Client: The target is vacuolar protein sorting-associated protein 28 from Saccharomycetaceae: MDEIPLYDRDIGLKERETIETLSEIYSIIITIDQVEKLYIKDVIDNEQEYTQLVNKLLAQYNTLIANNENDPDFRQKFGSSINEFTKKYNVIASTGVIRLEKGIPMTVEHNNNTVGNGTNANSKNVAEATGNFITIMDAIKLNYRTKDQLHPLLAELLLSINRVTPLQRNNTQGDQDTAGSQSGEGNKKKLVEWIVKINKMKIDQELDDKDAKELLFDLDVAYKNFYSLLS

The starting nanobody is: QVQLVETGGGLVQPGGSLRLSCTASGFTFRYDTSNWVRQAPGKGLEWLSSISHNSEYILYADSVKGRFTISRDNAKNTLYLQMNSLQPDDTAVYFCAKNVLLPSPRLKVYWGQGTQVTVSS

Predicted complex (target, then binder):
Amino acid sequence: MDEIPLYDRDIGLKERETIETLSEIYSIIITIDQVEKLYIKDVIDNEQEYTQLVNKLLAQYNTLIANNENDPDFRQKFGSSINEFTKKYNVIASTGVIRLEKGIPMTVEHNNNTVGNGTNANSKNVAEATGNFITIMDAIKLNYRTKDQLHPLLAELLLSINRVTPLQRNNTQGDQDTAGSQSGEGNKKKLVEWIVKINKMKIDQELDDKDAKELLFDLDVAYKNFYSLLS
Amino acid sequence: QVQLVETGGGLVQPGGSLRLSCTASGFTFRYDTSNWVRQAPGKGLEWLSSISHNSEYILYADSVKGRFTISRDNAKNTLYLQMNSLQPDDTAVYFCAKNVLLPSPRLKVYWGQGTQVTVSS
Repeated sequence: MDEIPLYDRDIGLKERETIETLSEIYSIIITIDQVEKLYIKDVIDNEQEYTQLVNKLLAQYNTLIANNENDPDFRQKFGSSINEFTKKYNVIASTGVIRLEKGIPMTVEHNNNTVGNGTNANSKNVAEATGNFITIMDAIKLNYRTKDQLHPLLAELLLSINRVTPLQRNNTQGDQDTAGSQSGEGNKKKLVEWIVKINKMKIDQELDDKDAKELLFDLDVAYKNFYSLLS
Repeated sequence: QVQLVETGGGLVQPGGSLRLSCTASGFTFRYDTSNWVRQAPGKGLEWLSSISHNSEYILYADSVKGRFTISRDNAKNTLYLQMNSLQPDDTAVYFCAKNVLLPSPRLKVYWGQGTQVTVSS
């Protein structure tokens, strides 16, 4: 098979091999980007299947990089980073690039963020907790008043707050004096009190208007205290 | 299914401005909270701003307060981030995210694909 008749006459065999390698890298970037989108959209809802697929693609990418990183022609054409490569060739695959930069699946990153590096763990958990506060307050305004409606939402909120501030049970020395009035511990205590009160309600019982207004006020206060801790 | 798509990213010089959009499709929300989050090269996710469904609650991280403005147009099902006075350390992939109340009732967060913003001379 004559490998050069459709290309400029100046392309050597080595340069053709480099272009083919870059094309494989491009294909992996696009594939990871699509898998990421499908998982975010819940089209791929199996966590293990997603994680295995992304790990396979990351391994293929790393193999291509490792096999070619000492080749000067590859280094010139690929650049110094995946971001430089995608910028140079106008590759639009933002979520795929993030996965390649992280080098681990989103599911593995989330598990690490639950316990590990505080900066990374807190940022995603902050967005989740912030939105949960606001969405629950909106739900109460929409007359979500029964035990079956409120208890799971408030429980999820408490869990999301704990993911942001996992050390509030231990030592909060820097905030101990300011924490005594409207701290994260005070917010958590108030939320637990509401969860307990709502759990004692009968199945057909609804929170009355007075209690709903009190819950909204307590949520607003807890939210503002949570927000003040993010600085 | 739910799809969030960010647009409006690109290359901008220091001191410049850029407006990001996030368009949602594949569902009808009655209520959601929308967020902007970014990820700088080699760093973790950083929450930037949140806005409630009716814009009654609007919040900013201290790092962007005064420079960035979140807004939404519910008729177009679109979330916006106006970014002014951009600096090189604002270079990142910007994601939108939505906290949605599902019928059962349950909270779920949907994430967009991200859009690249690069601030360089």

Consultant: All structures and binding outcomes here are computer predictions, not measurements.

Client: Numbering each chain sequentially, without an antibody scheme, what does the binder variant S52->K/Y57->A do?

Consultant: In CDR2, S52 grazes target I134 and D138, while Y57 rests against target I134 and M137. The variant ranks worse than the start and has no reliable pose. Losing the ring may uncover a hydrophobic patch, but the lysine could also be responsible.

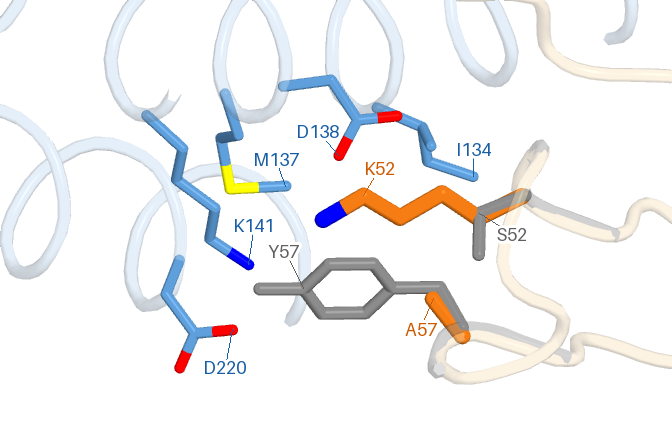
S52->K/Y57->A is overlaid on the earlier pose, with old side chains gray, new ones orange, and target residues including I134, M137 and D138 blue. These views use one predicted model apiece and draw its polar contacts as dashes; only those that persist from model to model count as bonds in the text.

Client: What about T33->M in CDR1?

Consultant: T33 sits against target G131 and I134 and hydrogen-bonds to target T135. The predicted effect is negative. The new placement is uncertain, but methionine lacks the hydroxyl and is probably too long.

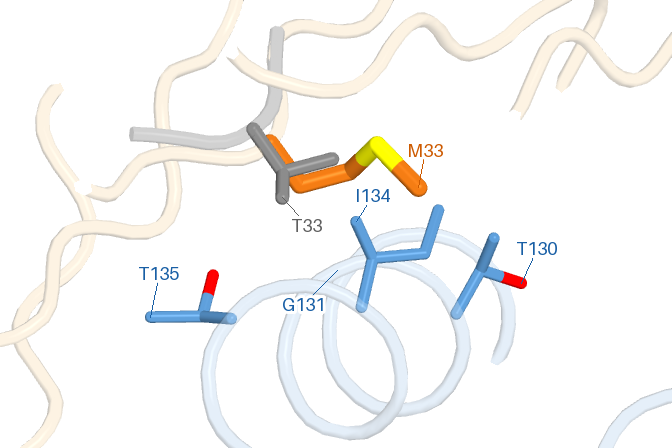
T33->M is overlaid on the earlier pose beside target G131, I134 and T135.

Client: And Y57->M/L101->K?

Consultant: Y57 covers target I134 and M137, and L101 in CDR3 meets target Y144 and L153. The modelled interaction gets weaker, with no dependable pose. Either losing the ring or putting charge on a nonpolar surface could explain it.

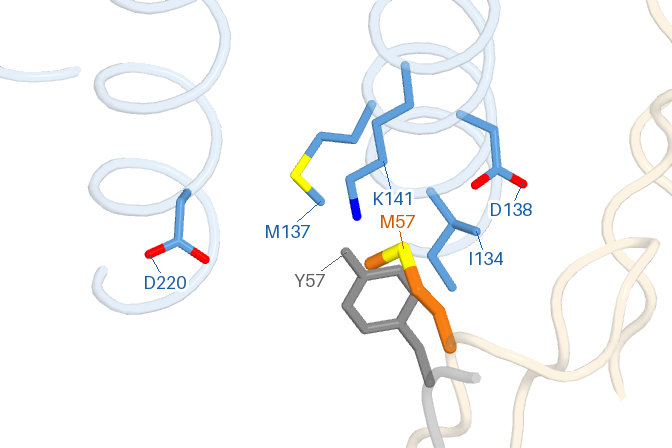
Y57->M appears with target I134, M137 and D220.

Client: How does Y31->W/S50->G fare?

Consultant: Y31 in CDR1 leans on target L142, and S50 in CDR2 just reaches target T130. This pair ranks worse. Its contacts are unresolved, though tryptophan may be too bulky or glycine may loosen the backbone.

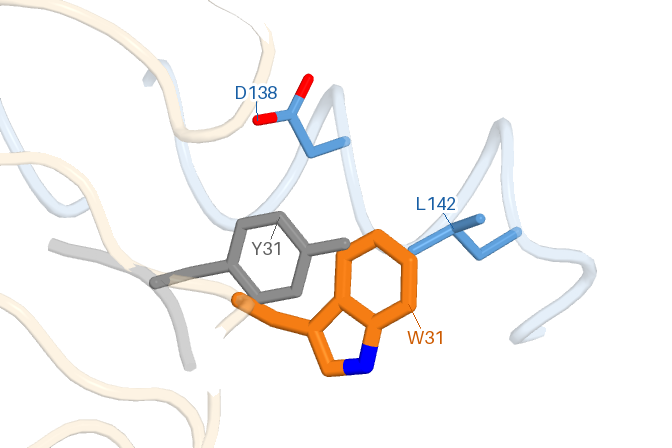
Y31->W is shown beside target D138 and L142.

Client: What happens with N99->M?

Consultant: N99 in CDR3 lies against target G131 and hydrogen-bonds to target N132 and the E128 backbone. The effect is predicted to be negative. No clear pose emerges, but methionine presumably cannot replace the amide's bonds.

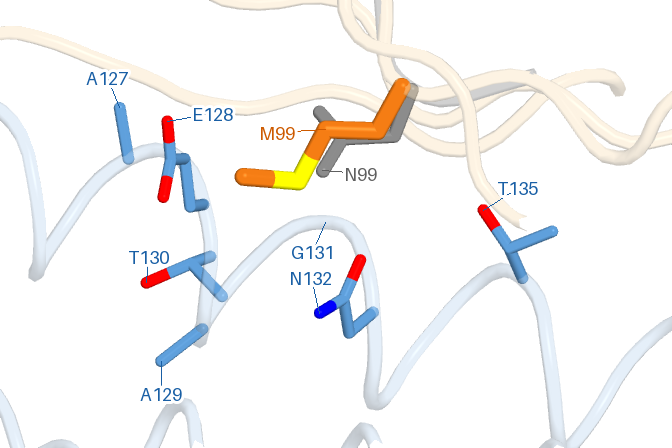
N99->M is overlaid on the earlier pose near target E128, G131 and N132.

Client: And Y31->I?

Consultant: This replaces the tyrosine touching target L142. It ranks better than the start and becomes the working design. The binder shifts, and I31 contacts target A139, L142 and Y144, suggesting that a compact, branched side chain fits this patch more closely.

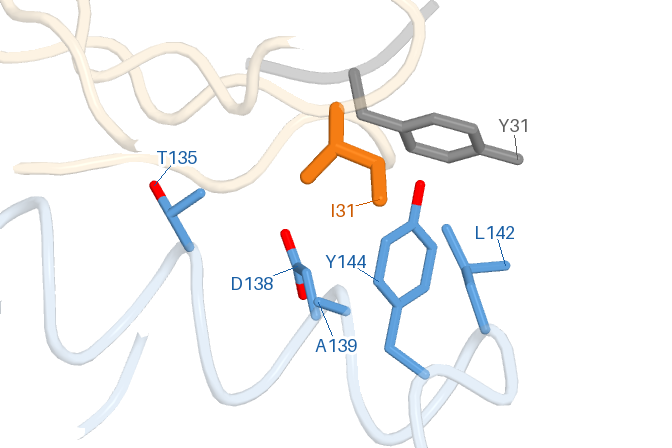
Y31->I appears near target A139, L142 and Y144, with the old binder overlaid on the new pose.

Client: What does T33->V/P105->G do?

Consultant: T33 touches target G131 and I134 and now bonds to both the side chain and backbone of target T135. P105 in CDR3 rests on target Q149 and L153. The variant ranks far worse, without a trustworthy pose. Valine keeps threonine's shape but lacks its hydroxyl, a plausible cause that this pairing cannot isolate.

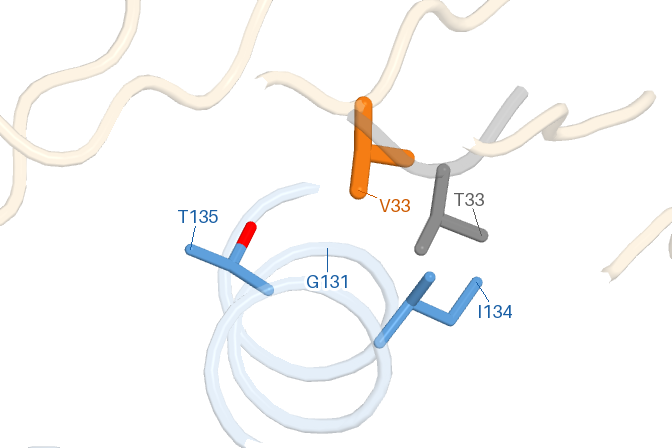
T33->V is shown with target G131, I134 and T135.

Client: How about L101->N/R106->N in CDR3?

Consultant: L101 contacts target Y144 and L153, while R106 only brushes that leucine. The modelled interaction gets much weaker. The geometry is uncertain, and lost hydrophobic contact at binder position 101 seems likely, though either mutation could matter.

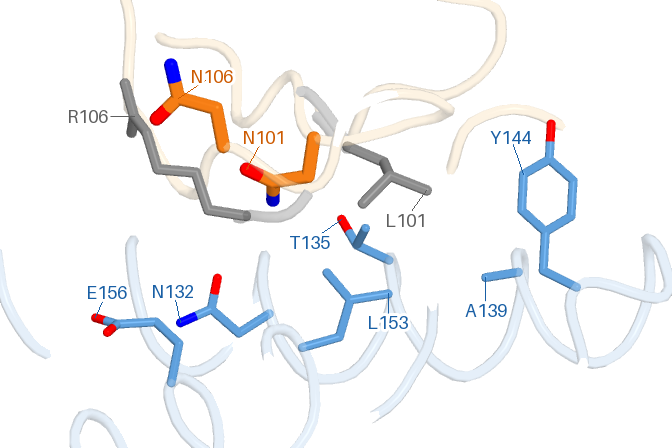
L101->N/R106->N appears with target Y144, L153 and E156.

Client: And H53->Y/P105->G?

Consultant: H53 in CDR2 skims target D138, and P105 lies on target Q149 and L153. The predicted effect is positive, so both mutations enter the working design. In a shifted pose, Y53 settles against target D138 and L142, while G105 hardly reaches target L153. The larger ring may add contact, and glycine may let the loop adjust.

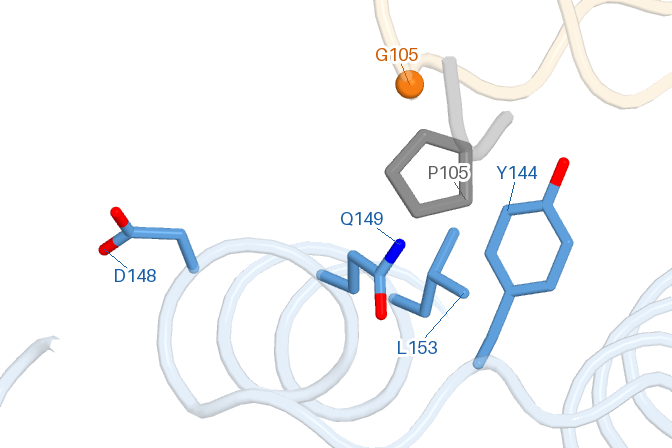
P105->G is shown near target Y144, Q149 and L153.

Client: What comes of S50->F/S52->H?

Consultant: Both serines lightly touch target I134, with S50 also near target T130 and S52 near target D138. The result ranks far worse. It has no settled pose, possibly because the rings crowd the target helix.

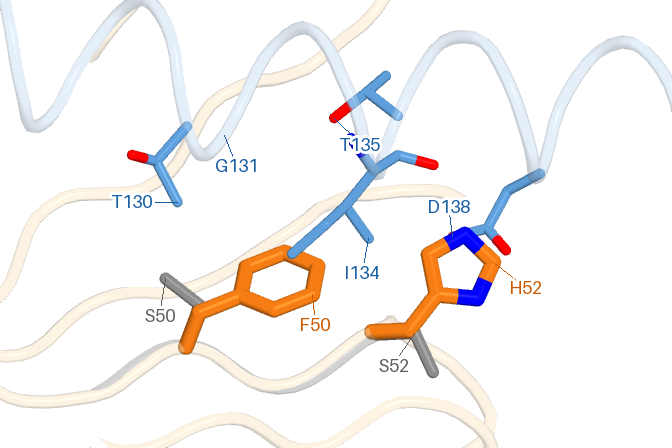
S50->F/S52->H is overlaid on the earlier pose beside target T130, I134 and D138.

Client: What about L107->M?

Consultant: L107 in CDR3 nestles among target N132, T135, I136, L153 and E156. The modelled interaction weakens. Methionine keeps those neighbours, but the binder moves, gaining a salt bridge from E56 to target K141 while losing T33's bond to the target T135 backbone and some L45 packing. These mixed changes do not clearly explain the result.

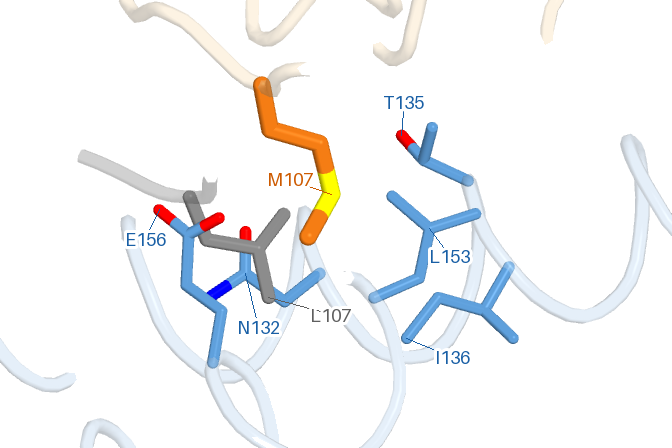
L107->M appears among target N132, T135, I136, L153 and E156.

Client: How does Y57->R/K108->Y compare?

Consultant: Y57 covers target I134 and M137 and now hydrogen-bonds to target D220, while K108 in CDR3 has no consistent partner. The modelled interaction gets stronger, and the working design takes both mutations. R57 keeps the packing and forms a salt bridge with target D220, despite the like charge of target K141 nearby. Y108 meets target K102 and E109, hydrogen-bonding to the latter, and binder V2 gains a backbone bond to target G103. Either mutation could supply the benefit.

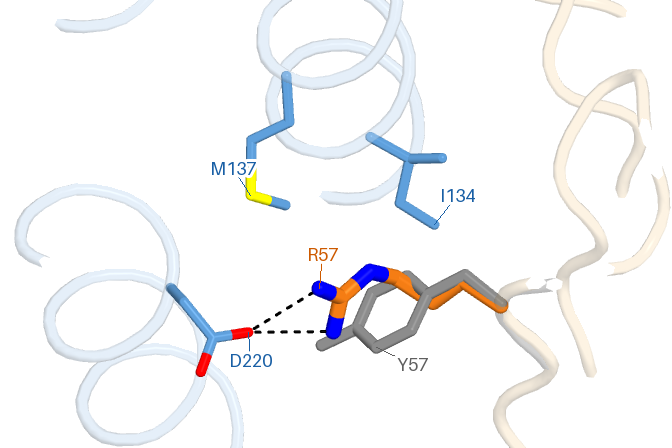
Y57->R appears with target I134, M137 and D220, with the old binder overlaid on the new pose.

Client: And P103->M/Y110->G in CDR3?

Consultant: P103 touches target E101, while Y110 lies against target K102 and I104 and bonds to the former's backbone. This variant ranks worse. M103 reaches target N62 and I65, but G110 merely grazes target N112, and binder V2 leaves target G103. The losses probably outweigh the new contacts.

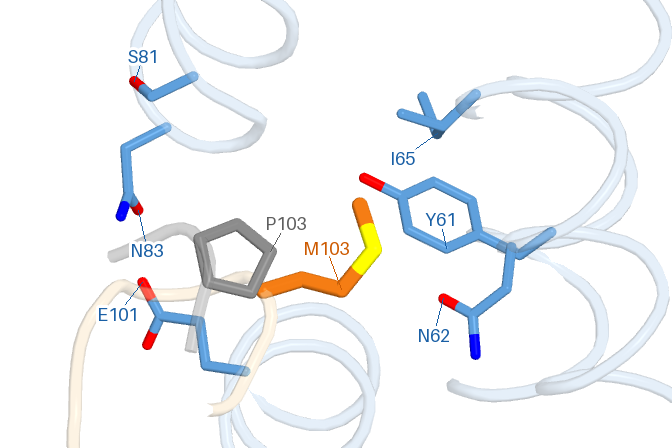
P103->M is shown with target N62, I65 and E101.

Client: What does N99->F/Y110->Q do?

Consultant: N99 bonds to target E128 and N132, and Y110 holds target K102 and I104. The predicted effect is strongly negative. In an altered pose, F99 touches target A127, E128 and G131 without the old hydrogen bonds, and Q110 finds no lasting contact. Both losses may contribute.

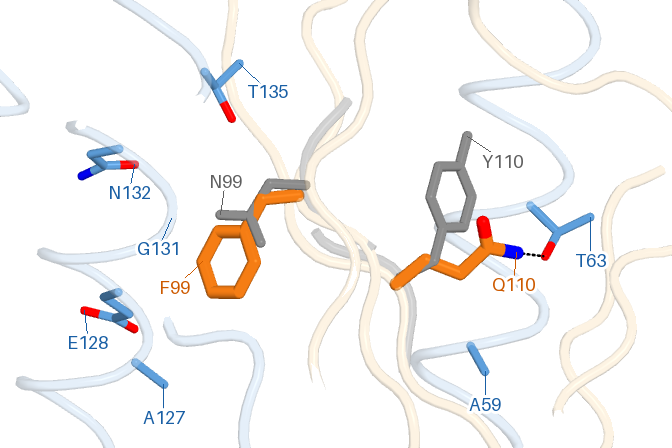
N99->F/Y110->Q appears with target E128, G131 and N132, with the old binder overlaid on the new pose.

Client: What about reverting with G105->P?

Consultant: G105 makes only glancing contact with target L153. Restoring proline ranks worse. P105 contacts target Q149 and P152, but binder V2 and L45 lose target G103 and G116, respectively. Glycine's flexibility may help the wider interface settle, which also points to valine as the likelier problem in T33->V/P105->G.

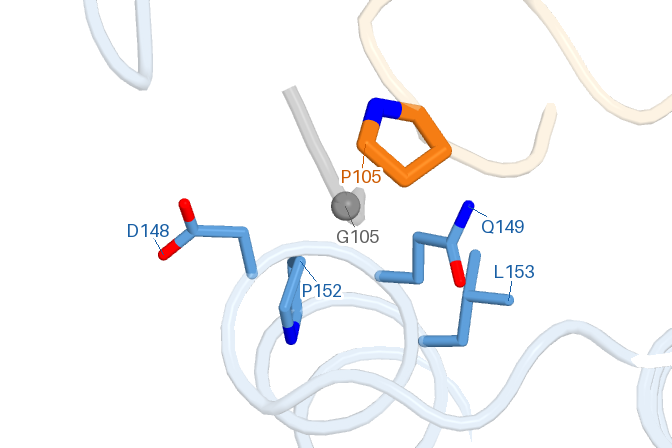
G105->P is shown beside target Q149, P152 and L153.

Client: And Y53->E?

Consultant: Y53 rests against target D138 and L142. The modelled interaction becomes weaker. E53 scarcely reaches target D138, and binder T33 loses a bond to the target G131 backbone. Lost ring packing and repulsion between the acids are plausible causes.

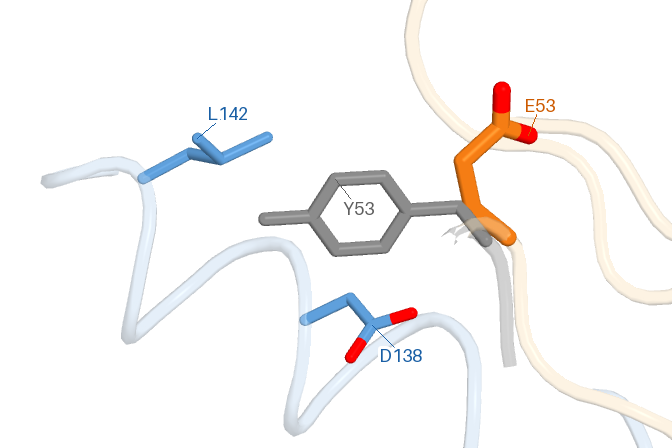
Y53->E appears beside target D138 and L142.

Client: Which design ranks best overall?

Consultant: The working design with Y31->I/H53->Y/Y57->R/P105->G/K108->Y ranks far better than the start, with moderate confidence in its predicted interface. Its sequence is: QVQLVETGGGLVQPGGSLRLSCTASGFTFRIDTSNWVRQAPGKGLEWLSSISYNSERILYADSVKGRFTISRDNAKNTLYLQMNSLQPDDTAVYFCAKNVLLPSGRLYVYWGQGTQVTVSS

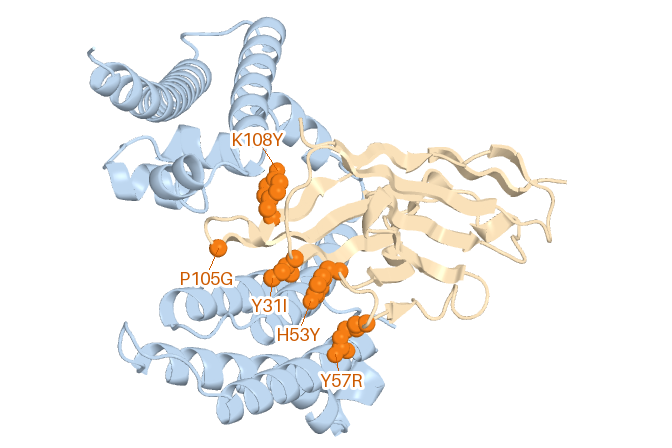
The whole final complex shows the target in pale blue and the binder in pale orange, with side chains that differ from the start as orange spheres.

Client: What does this target want from a binder?

Consultant: The predictions favor small hydrogen-bonding residues, binder T33 and N99, against the target helix spanning E128 to T135. Around them they favor aliphatic side chains at binder I31, L101 and L107, an aromatic Y53 and a flexible G105. Binder R57 pairs with target D220, while Y108 and Y110 reach the patch around target K102, although the evidence for these three and L101 comes from paired mutations. Framework L45, W47 and W111 add contacts that no variant tests directly.

The predictions disfavor removing the hydrogen-bonding groups at binder positions 33 and 99, an acid at 53, proline at 105 and methionine at 107. Less certainly, they argue against polar residues at 101, bulky rings at 50 and 52, and losing the ring at 110.